The exposed edge of a β-strand poses a twofold chemical problem: its backbone needs hydrogen-bonding partners in the correct register, while the side chains around it need a complementary surface. In the SIMPL domain-containing protein from Burkholderiales, such an edge lay beside a helix bearing both charged and nonpolar residues, and a 65-residue minibinder had to accommodate both. All structures and effects described here were computed, and none was confirmed by experiment.

Target sequence: MTLRRLPLLLPLAAALLAGPALAQTNPVTVWQAAPQNVVNLSAEASREVPQDLIAITLAATREGSDAAAVQSQLRQVLDAALAEARKAARPGGVEVRTGSFNLSPRYAAKPGTAPVISGWQGRAELVVEGSDTAAISQLAGRLNSLTVARVGYGLSREARDKVEAEVAAQAIGRFKDRAEAHARQFGFASYSLREVSVNGSESGAPMPAPMYRMAAAAAPMAEAGQPVEPGRTTVTVSVNGSIQLSPR

Starting binder sequence: SKFPFRFRFDKDDDDDRYSVDFESENFEIEKDGDTYSVKFDNGLRIRLRNPRPKLLRHILQLLLS

Co-folded model of the target and the binder:
């Protein structure tokens, strides 16, 4: 030991150097303001799964000079379409609901004049959705009074729950593996969890409310111009947190 | 060991509901919108964003096992 000379800055250093256990690990952790040897890390897992739900939005547009007549025509078309669609309805397989119903004025003006209402345009929507893709497609083809406006795909609650459970297990396992690796790489014996956040998501649809209205309808598929694989979605679970590294 | 906690799951009479019991430790569970926050007496905090209720128990078991 060649540093017995450290000048009096170490009256306690002699005691420490005499101690074989470098008791630098404090036995009293209750009084520490912030623990040392904290590492932040993250892990994730994901799985691409087939979407088991389809939704077809059908629409009718009518125009006319009389708003009440336009509204009446749209209701007649919608009511007839609903009656036909309900014949095919089956719980879970084919479900039918109305969508939006809008009536808007149209304006015309000659150059140099103020715009006036020249007519009315109405639009009514019907949504057919469920797991029976063939029956839904056939029904949409029979509803000749309506035009297909949108086709969306979704993942049922049951399929999401199953996949999310499996993906969460993978993500947590990866997090624990990385936590153990960090402890080893920094020369510590073990770790303990300090703060952990587990987040699940589905591709491009972070909010759960749009899920029952088809994530594809809320997703910007049109702006992307090309989904990677139609009728499939990615379920992701991410785990973020901090660990406390422990010696020994 | 201080971690993981041992805990027990009890099946409710209503079938698909479960409770989570932690042996010898108190904890607080709060729900704020889609987030479950679990705070333990030893300072551990677990946040679960957007979980289904049926998955809460599963995720806690995986983390604490």
């Amino acid at each position: 030991m060649t540093l017995r000379r450290l000048p009096l800055l170490l009256p306690l250093a002699a005691a420490l150097l005499a101690g074989p256990a470098l008791a630098q690990t404090n036995p009293v952790t209750v009084w520490q303001a912030a623990p040392q040897n904290v590492v932040n890390l993250s892990a994730e897992a994901s799985r691409e799964v087939p979407q088991d739900l389809i939704a077809i939005t059908l629409a009718a547009t009518r125009e006319g000079s009389d708003a009440a007549a336009v509204q009446s025509q749209l209701r007649q078309v919608l009511d007839a379409a609903l009656a036909e669609a309900r014949k095919a309805a089956r719980p879970g397989g084919v479900e039918v609901r109305t969508g939006s119903f809008n009536l808007s004025p149209r304006y015309a003006a000659k150059p140099g004049t103020a715009p006036v209402i020249s007519g009315w345009q109405g639009r009514a929507e019907l949504v057919v959705e469920g797991s029976d893709t063939a029956a839904i497609s056939q029904l949409a083809g029979r509803l000749n009074s309506l035009t297909v406006a949108r086709v969306g795909y979704g993942l049922s609650r049951e399929a999401r729950d199953k996949v999310e459970a499996e993906v969460a297990a993978q993500a947590i396992g990866r997090f624990k593996d990385r936590a153990e690796a960090h402890a080893r790489q920094f020369g510590f014996a073990s770790y303990s969890l300090r703060e952990v956040s587990v987040n699940g998501s589905e591709s491009g649809a972070p909010m759960p409310a749009p899920m029952y209205r088809m994530a594809a309808a809320a997703a910007p598929m049109a702006e992307a111009g090309q989904p990677v694989e139609p009728g499939r979605t990615t379920v992701t679970v991410s785990v973020n947190g901090s660990i406390q590294l422990s010696p020994r | 060991s201080k971690f993981p906690f041992r805990f027990r799951f009890d099946k409710d009479d209503d079938d698909d509901r479960y409770s989570v019991d932690f042996e010898s430790e108190n904890f607080e569970i709060e729900k704020d919108g889609d987030t479950y926050s679990v705070k333990f007496d030893n300072g551990l905090r677990i946040r679960l964003r957007n979980p289904r209720p049926k998955l809460l128990r599963h995720i806690l078991q995986l983390l604490l096992s």

The binder's fifth strand paired with the target's edge, using the backbones of Arg45, Arg47 and Arg49 to bond to target Arg194, Val196 and Val198. The binder's helix lay against the target helix, from Glu164 to Lys176. Each mutant was compared with the parent sequence, meaning the best design up to that point.

## Mutant 1: H58V and L63D

Together, H58V and L63D appeared highly detrimental to predicted binding. In the binder's helix, His58 had rested against target Ala165, while Leu63 had packed against target Ile172, Leu193 and Val196. The mutant could not be placed reliably on the target. Burying a carboxylate among nonpolar groups is costly, which made Asp63 the likelier cause, although the substitutions were not separated.

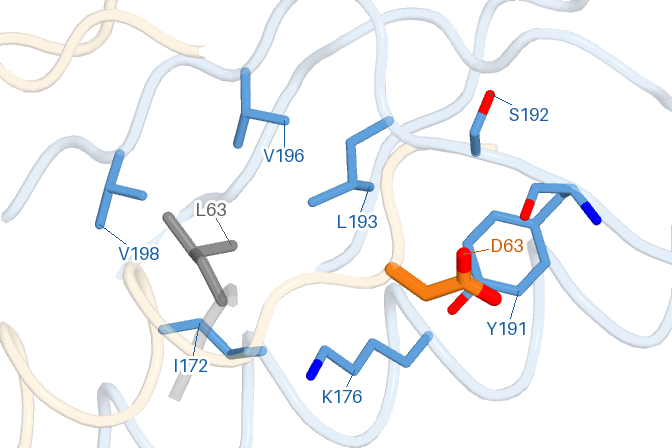
L63D, overlaid on the parent's pose near target Ile172, Leu193 and Val196, with the old side chain gray, the new one orange and target residues blue. Dashes in these pictures mark polar contacts in a single prediction; the discussion ignores those that don't recur across predictions.

## Mutant 2: L44I and L55Q

L44I and L55Q, when placed in the parent sequence, shifted modelled binding unfavorably. On the binder's strand, Ile44 kept leucine's contact with target Leu193 but lost Arg194. In its helix, Gln55 exchanged packing against target Glu164 and Ala165 for a hydrogen bond to Glu164. The binder moved, breaking the backbone pairing between its Arg49 and target Val198. An exposed hydrogen bond may have been poor compensation for these losses.

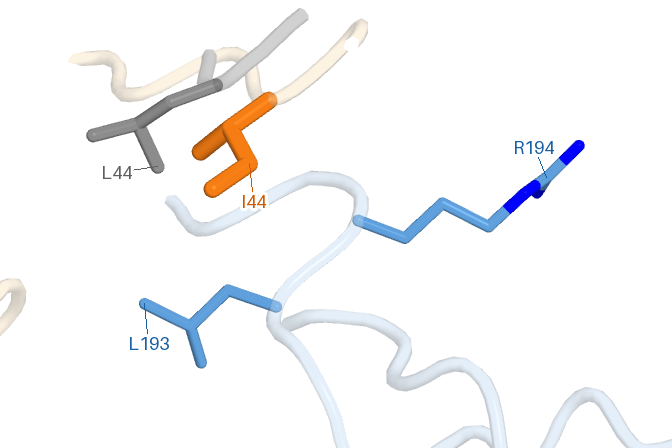
L44I beside target Leu193 and Arg194, with the parent overlaid on the new pose.

## Mutant 3: R47F and L64Y

For R47F with L64Y, predicted binding was lower. Phe47 preserved the strand pairing and the contact with target Ser197, and also reached Glu195. Near the binder's C-terminus, Leu64 had grazed target Lys176, whereas Tyr64 found no stable partner. As the binder shifted, its Leu63 and Ser65 lost their backbone bonds to Lys176, and Leu63 left target Leu193. Loosening of the helix end was a plausible cause.

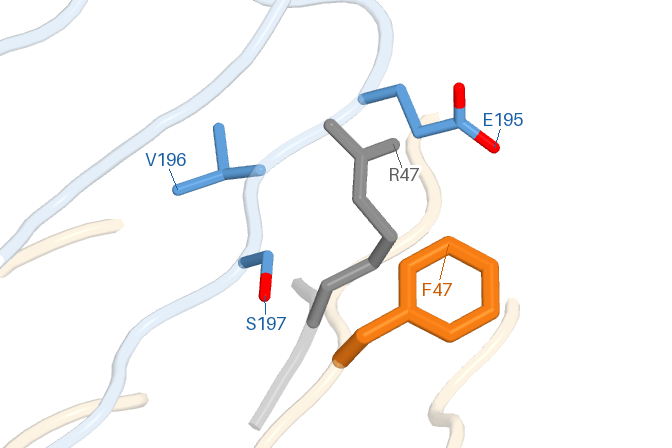
R47F beside target Glu195, Val196 and Ser197, with the parent overlaid on the new pose.

## Mutant 4: L63N

Against the parent sequence, L63N was predicted to lose heavily on binding, and no dependable complex emerged. Asparagine is neutral and close to leucine in size, but its amide needs hydrogen bonds that the side chains of target Ile172, Leu193 and Val196 cannot supply. This single substitution suggested that polarity, even without charge, was enough to disrupt the patch.

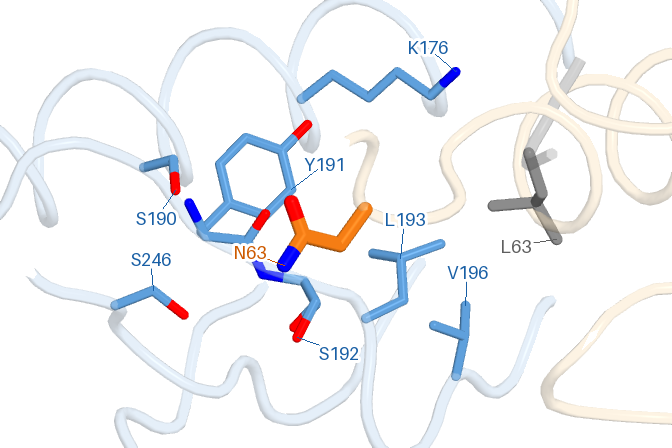
L63N, overlaid on the parent's pose near target Lys176, Leu193 and Val196.

## Mutant 5: L63Y

With L63Y, expected affinity worsened sharply. Leucine's packing between the target's helix and strand again gave way to an uncertain placement. Tyrosine offers ample nonpolar surface, but its ring is long, rigid and tipped with a hydroxyl. Position 63 therefore seemed to demand a suitable shape as well as hydrophobicity.

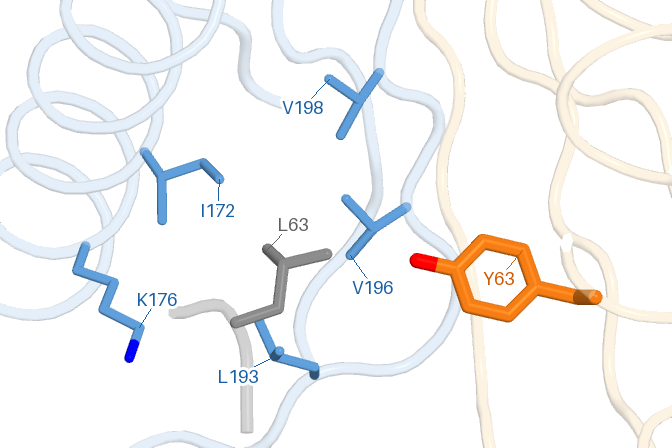
L63Y, overlaid on the parent's pose near target Ile172, Leu193, Val196 and Val198.

## Mutant 6: R49I and H58S

The mutant carrying R49I and H58S was predicted to bind better and became the parent sequence. Like arginine, Ile49 paired with target Val198 and packed against Asn199, while Ser58 gave up histidine's contact with Ala165. The binder repositioned: its Asp16 formed a salt bridge with target Arg157, Arg52 moved from Asp161 to Arg160, and Ser65 gained a hydrogen bond to Lys176. β-Branched isoleucine may have stabilized the strand, but neither substitution could be credited alone.

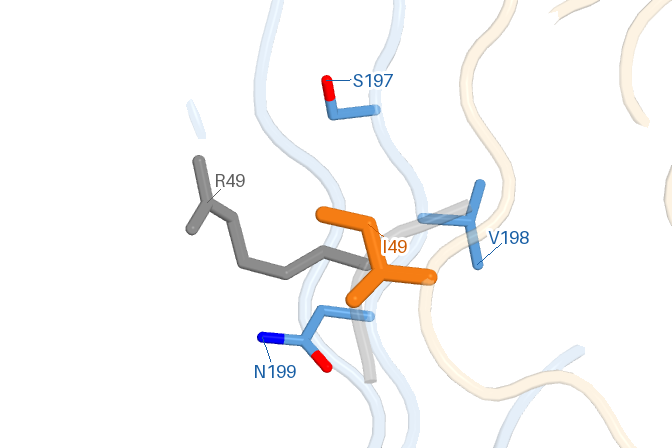
R49I beside target Ser197, Val198 and Asn199, with the parent overlaid on the new pose.

## Mutant 7: E25D and I49L

E25D with I49L appeared detrimental to computed binding. Binder position 25 lay in a loop and made no lasting target contact as either residue. Leu49 reproduced isoleucine's interactions with target Val198 and Asn199. Although the binder shifted, the contacts did not explain the decline.

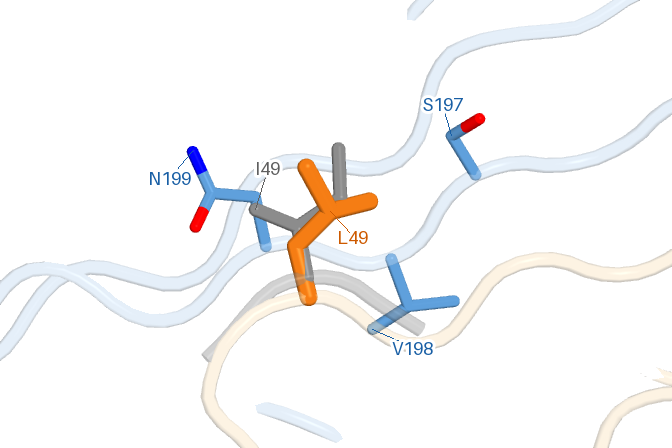
I49L beside target Ser197, Val198 and Asn199.

## Mutant 8: L44I and S58Y

Introducing L44I and S58Y shifted predicted binding favorably, and both were carried forward. Ile44 again touched target Leu193 without reaching Arg194, and Tyr58 restored packing against Ala165. The salt bridge from binder Asp16 to target Arg157 disappeared. Covering alanine's small nonpolar side chain may have supplied the gain. L44I had now featured in both a loss and a gain, leaving its own effect unresolved.

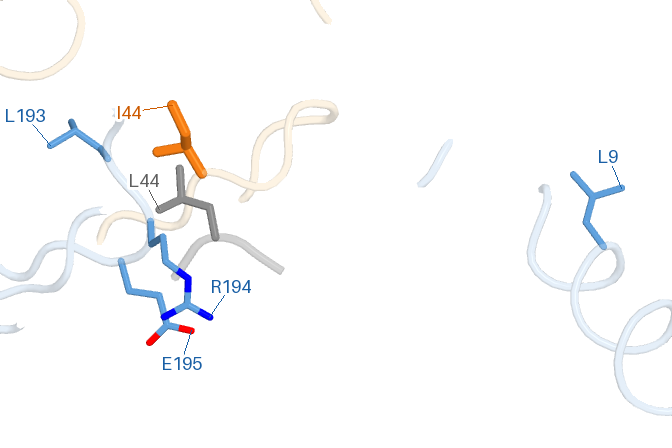
L44I beside target Leu193, Arg194 and Glu195.

## Mutant 9: P51F

For P51F, modelled binding was higher, and this mutant became the parent sequence. Pro51, in the loop after the binder's strand, had made no persistent target contact. Phe51 packed against target Glu164, Val198, Asn199, Gly200 and Val237. The strand pairing also lengthened, as binder Ile49 bonded to Gly200, and Asn50 bonded to Asn199 and the Gly200 backbone. Binder Arg52 withdrew from Glu164 and the like-charged Arg160. The ring probably filled unused space between helix and sheet, while removing proline may have freed the loop.

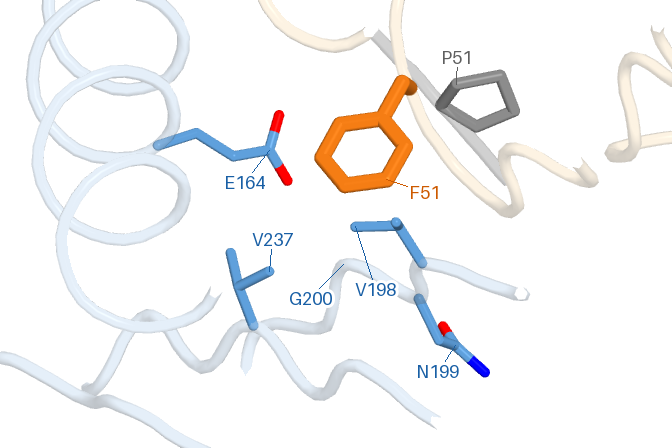
P51F among target Glu164, Val198, Asn199, Gly200 and Val237.

## Mutant 10: L55M and L63M

Against the parent sequence, L55M with L63M likely tied on binding and was not retained. Met55 added target Asp161 and Ala165 to leucine's contact with Glu164. Met63 kept the packing against Ile172, Val196 and Val198 and also reached Leu193. Flexible, nonpolar methionine apparently fitted where aspartate, asparagine and tyrosine had not, yet the extra contacts brought no predicted advantage.

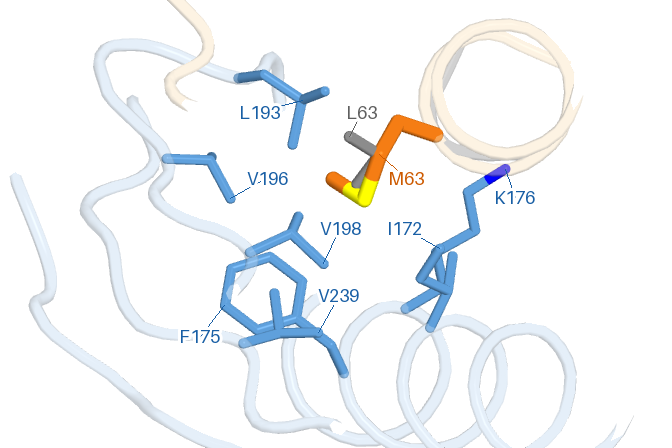
L63M among target Ile172, Leu193, Val196 and Val198.

## Mutant 11: Y58L and L64I

With Y58L and L64I, expected affinity was maintained, and the parent sequence stood. Leu58 covered target Ala165 as tyrosine had, suggesting that an aromatic ring was unnecessary there. Ile64, like leucine, remained peripheral, only brushing target Lys176. Binder Leu63 slipped away from target Val198 at no evident net cost.

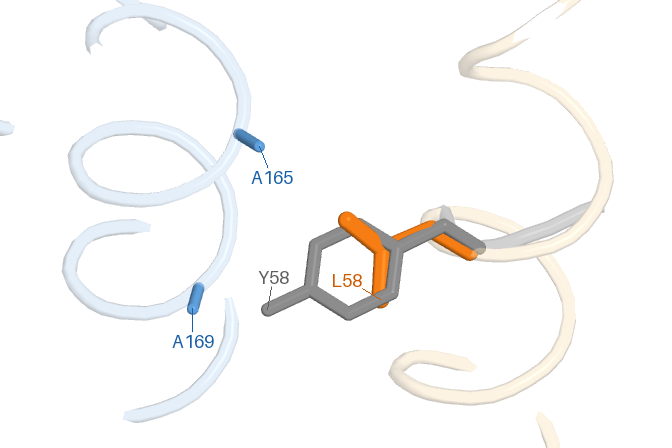
Y58L beside target Ala165 and Ala169.

## Mutant 12: I49N and F51S

The combination of I49N and F51S was predicted to bind worse than the parent sequence. Asn49 preserved the backbone pairing and added hydrogen bonds to target Ser197 and Asn199. Ser51 replaced the ring's broad packing with a hydrogen bond to Glu164. Binder Leu48 lost target Val198, and Asn50 lost its bonds to Asn199 and Gly200. The new polar interactions, which must compete with water, probably could not offset the vacated surface.

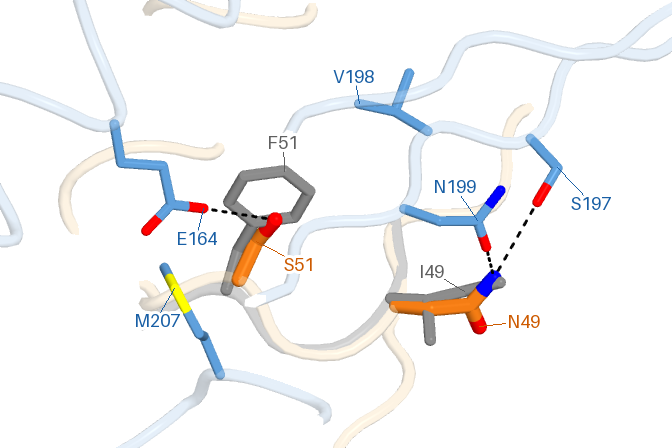
I49N and F51S near target Glu164, Ser197, Val198 and Asn199, with the parent overlaid on the new pose.

## Mutant 13: I49R and F51I

I49R with F51I appeared inconsequential for predicted binding and was not adopted. Arg49 kept the strand pairing and hydrogen-bonded to target Asn199. Ile51 retained only Val198 among phenylalanine's partners, while binder Asn50 traded its bond to Asn199 for one to Arg160. A smaller hydrophobic residue thus seemed adequate at position 51, although these rearrangements may have compensated.

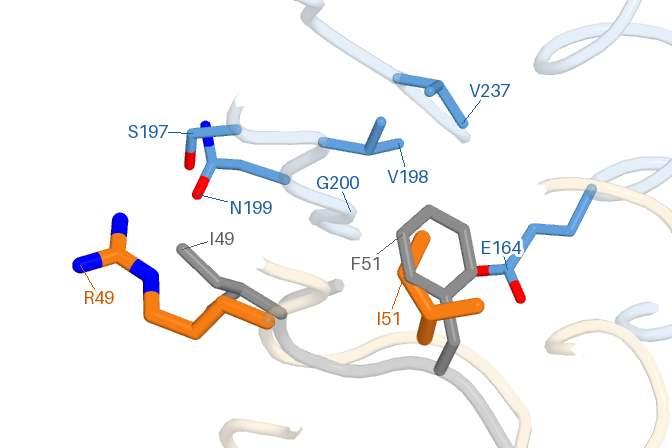
F51I and I49R near target Glu164, Val198, Asn199 and Gly200.

## Mutant 14: I49E and Y58K

I49E and Y58K left modelled binding about where it was, so neither was kept. Glu49 retained the backbone pairing and hydrogen-bonded to target Ser197 and Asn199, while binder Asn50 lost its own bond to Asn199. Lys58 merely skimmed target Ala165. Tolerance of either charge at position 49 suggested that its backbone mattered most, and tyrosine's packing at position 58 seemed dispensable in this combination.

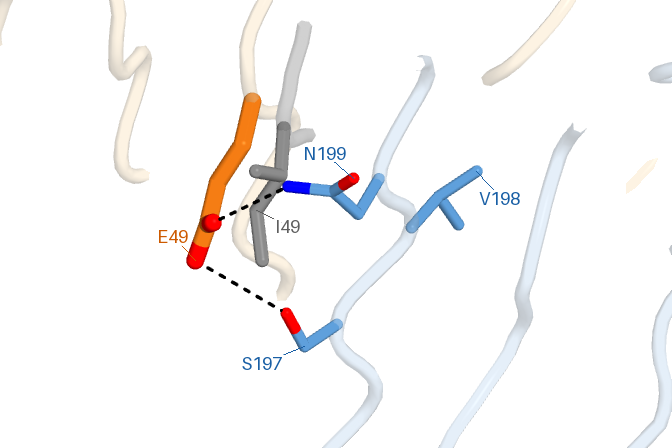
I49E beside target Ser197, Val198 and Asn199, with the parent overlaid on the new pose.

## Mutant 15: I49M and L62M

For I49M with L62M, predicted binding was steady, and the parent sequence was retained. Met49 reproduced isoleucine's contacts. In the binder's helix, Met62 packed against target Ala169 and Ile172 and kept the backbone bond to Lys176, just as leucine had. Although binder Leu63 lost target Val198, the conserved nonpolar packing probably explained the tie.

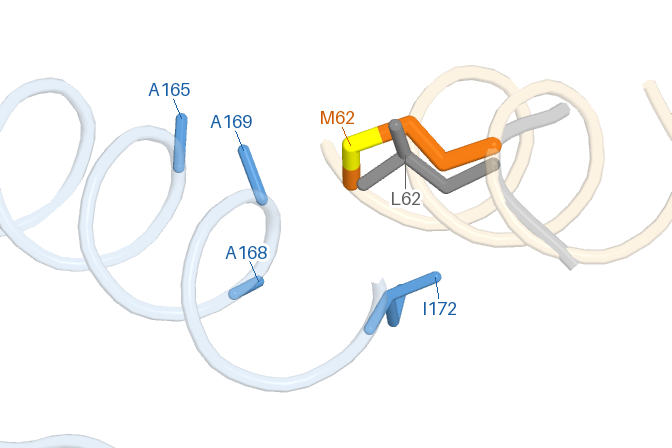
L62M near target Ala169 and Ile172, with the parent overlaid on the new pose.

## The resulting design

Mutant 9 was the best design overall, differing from the start by L44I, R49I, P51F and H58Y. Its predicted binding was far better than the starting binder's, and its interface was modelled with confidence.

Final binder sequence: SKFPFRFRFDKDDDDDRYSVDFESENFEIEKDGDTYSVKFDNGIRIRLINFRPKLLRYILQLLLS

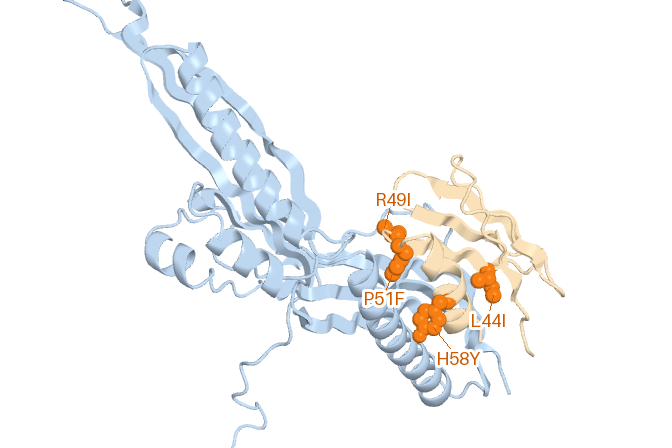
The final complex, with the target pale blue, the binder pale orange and side chains that differ from the start shown as orange spheres.

The predictions favored a binder that paired with the target's edge from Arg194 to Gly200, through the backbones of positions 45, 47 and 49. Isoleucine served at 49, but arginine, glutamate and methionine were tolerated in double mutants. Position 51 favored a hydrophobic side chain against target Val198, and phenylalanine in place of proline gave the only gain traceable to a single substitution.

In the binder's helix, position 63 was the most sensitive site tested, favoring leucine or methionine against target Ile172 and Val196. The same residues suited positions 55 and 62, while Leu48 and Ile59 packed against target Val198 and position 58 was permissive. Polar contacts bordered this core, with binder Lys54 pairing with target Asp161 and the helix end bonding to Lys176.

The predictions argued against polar or bulky aromatic residues at position 63. Less firmly, because the evidence came from double mutants, they also disfavored loosening the bonds to Lys176 or trading nonpolar packing at positions 51 and 55 for a hydrogen bond to Glu164.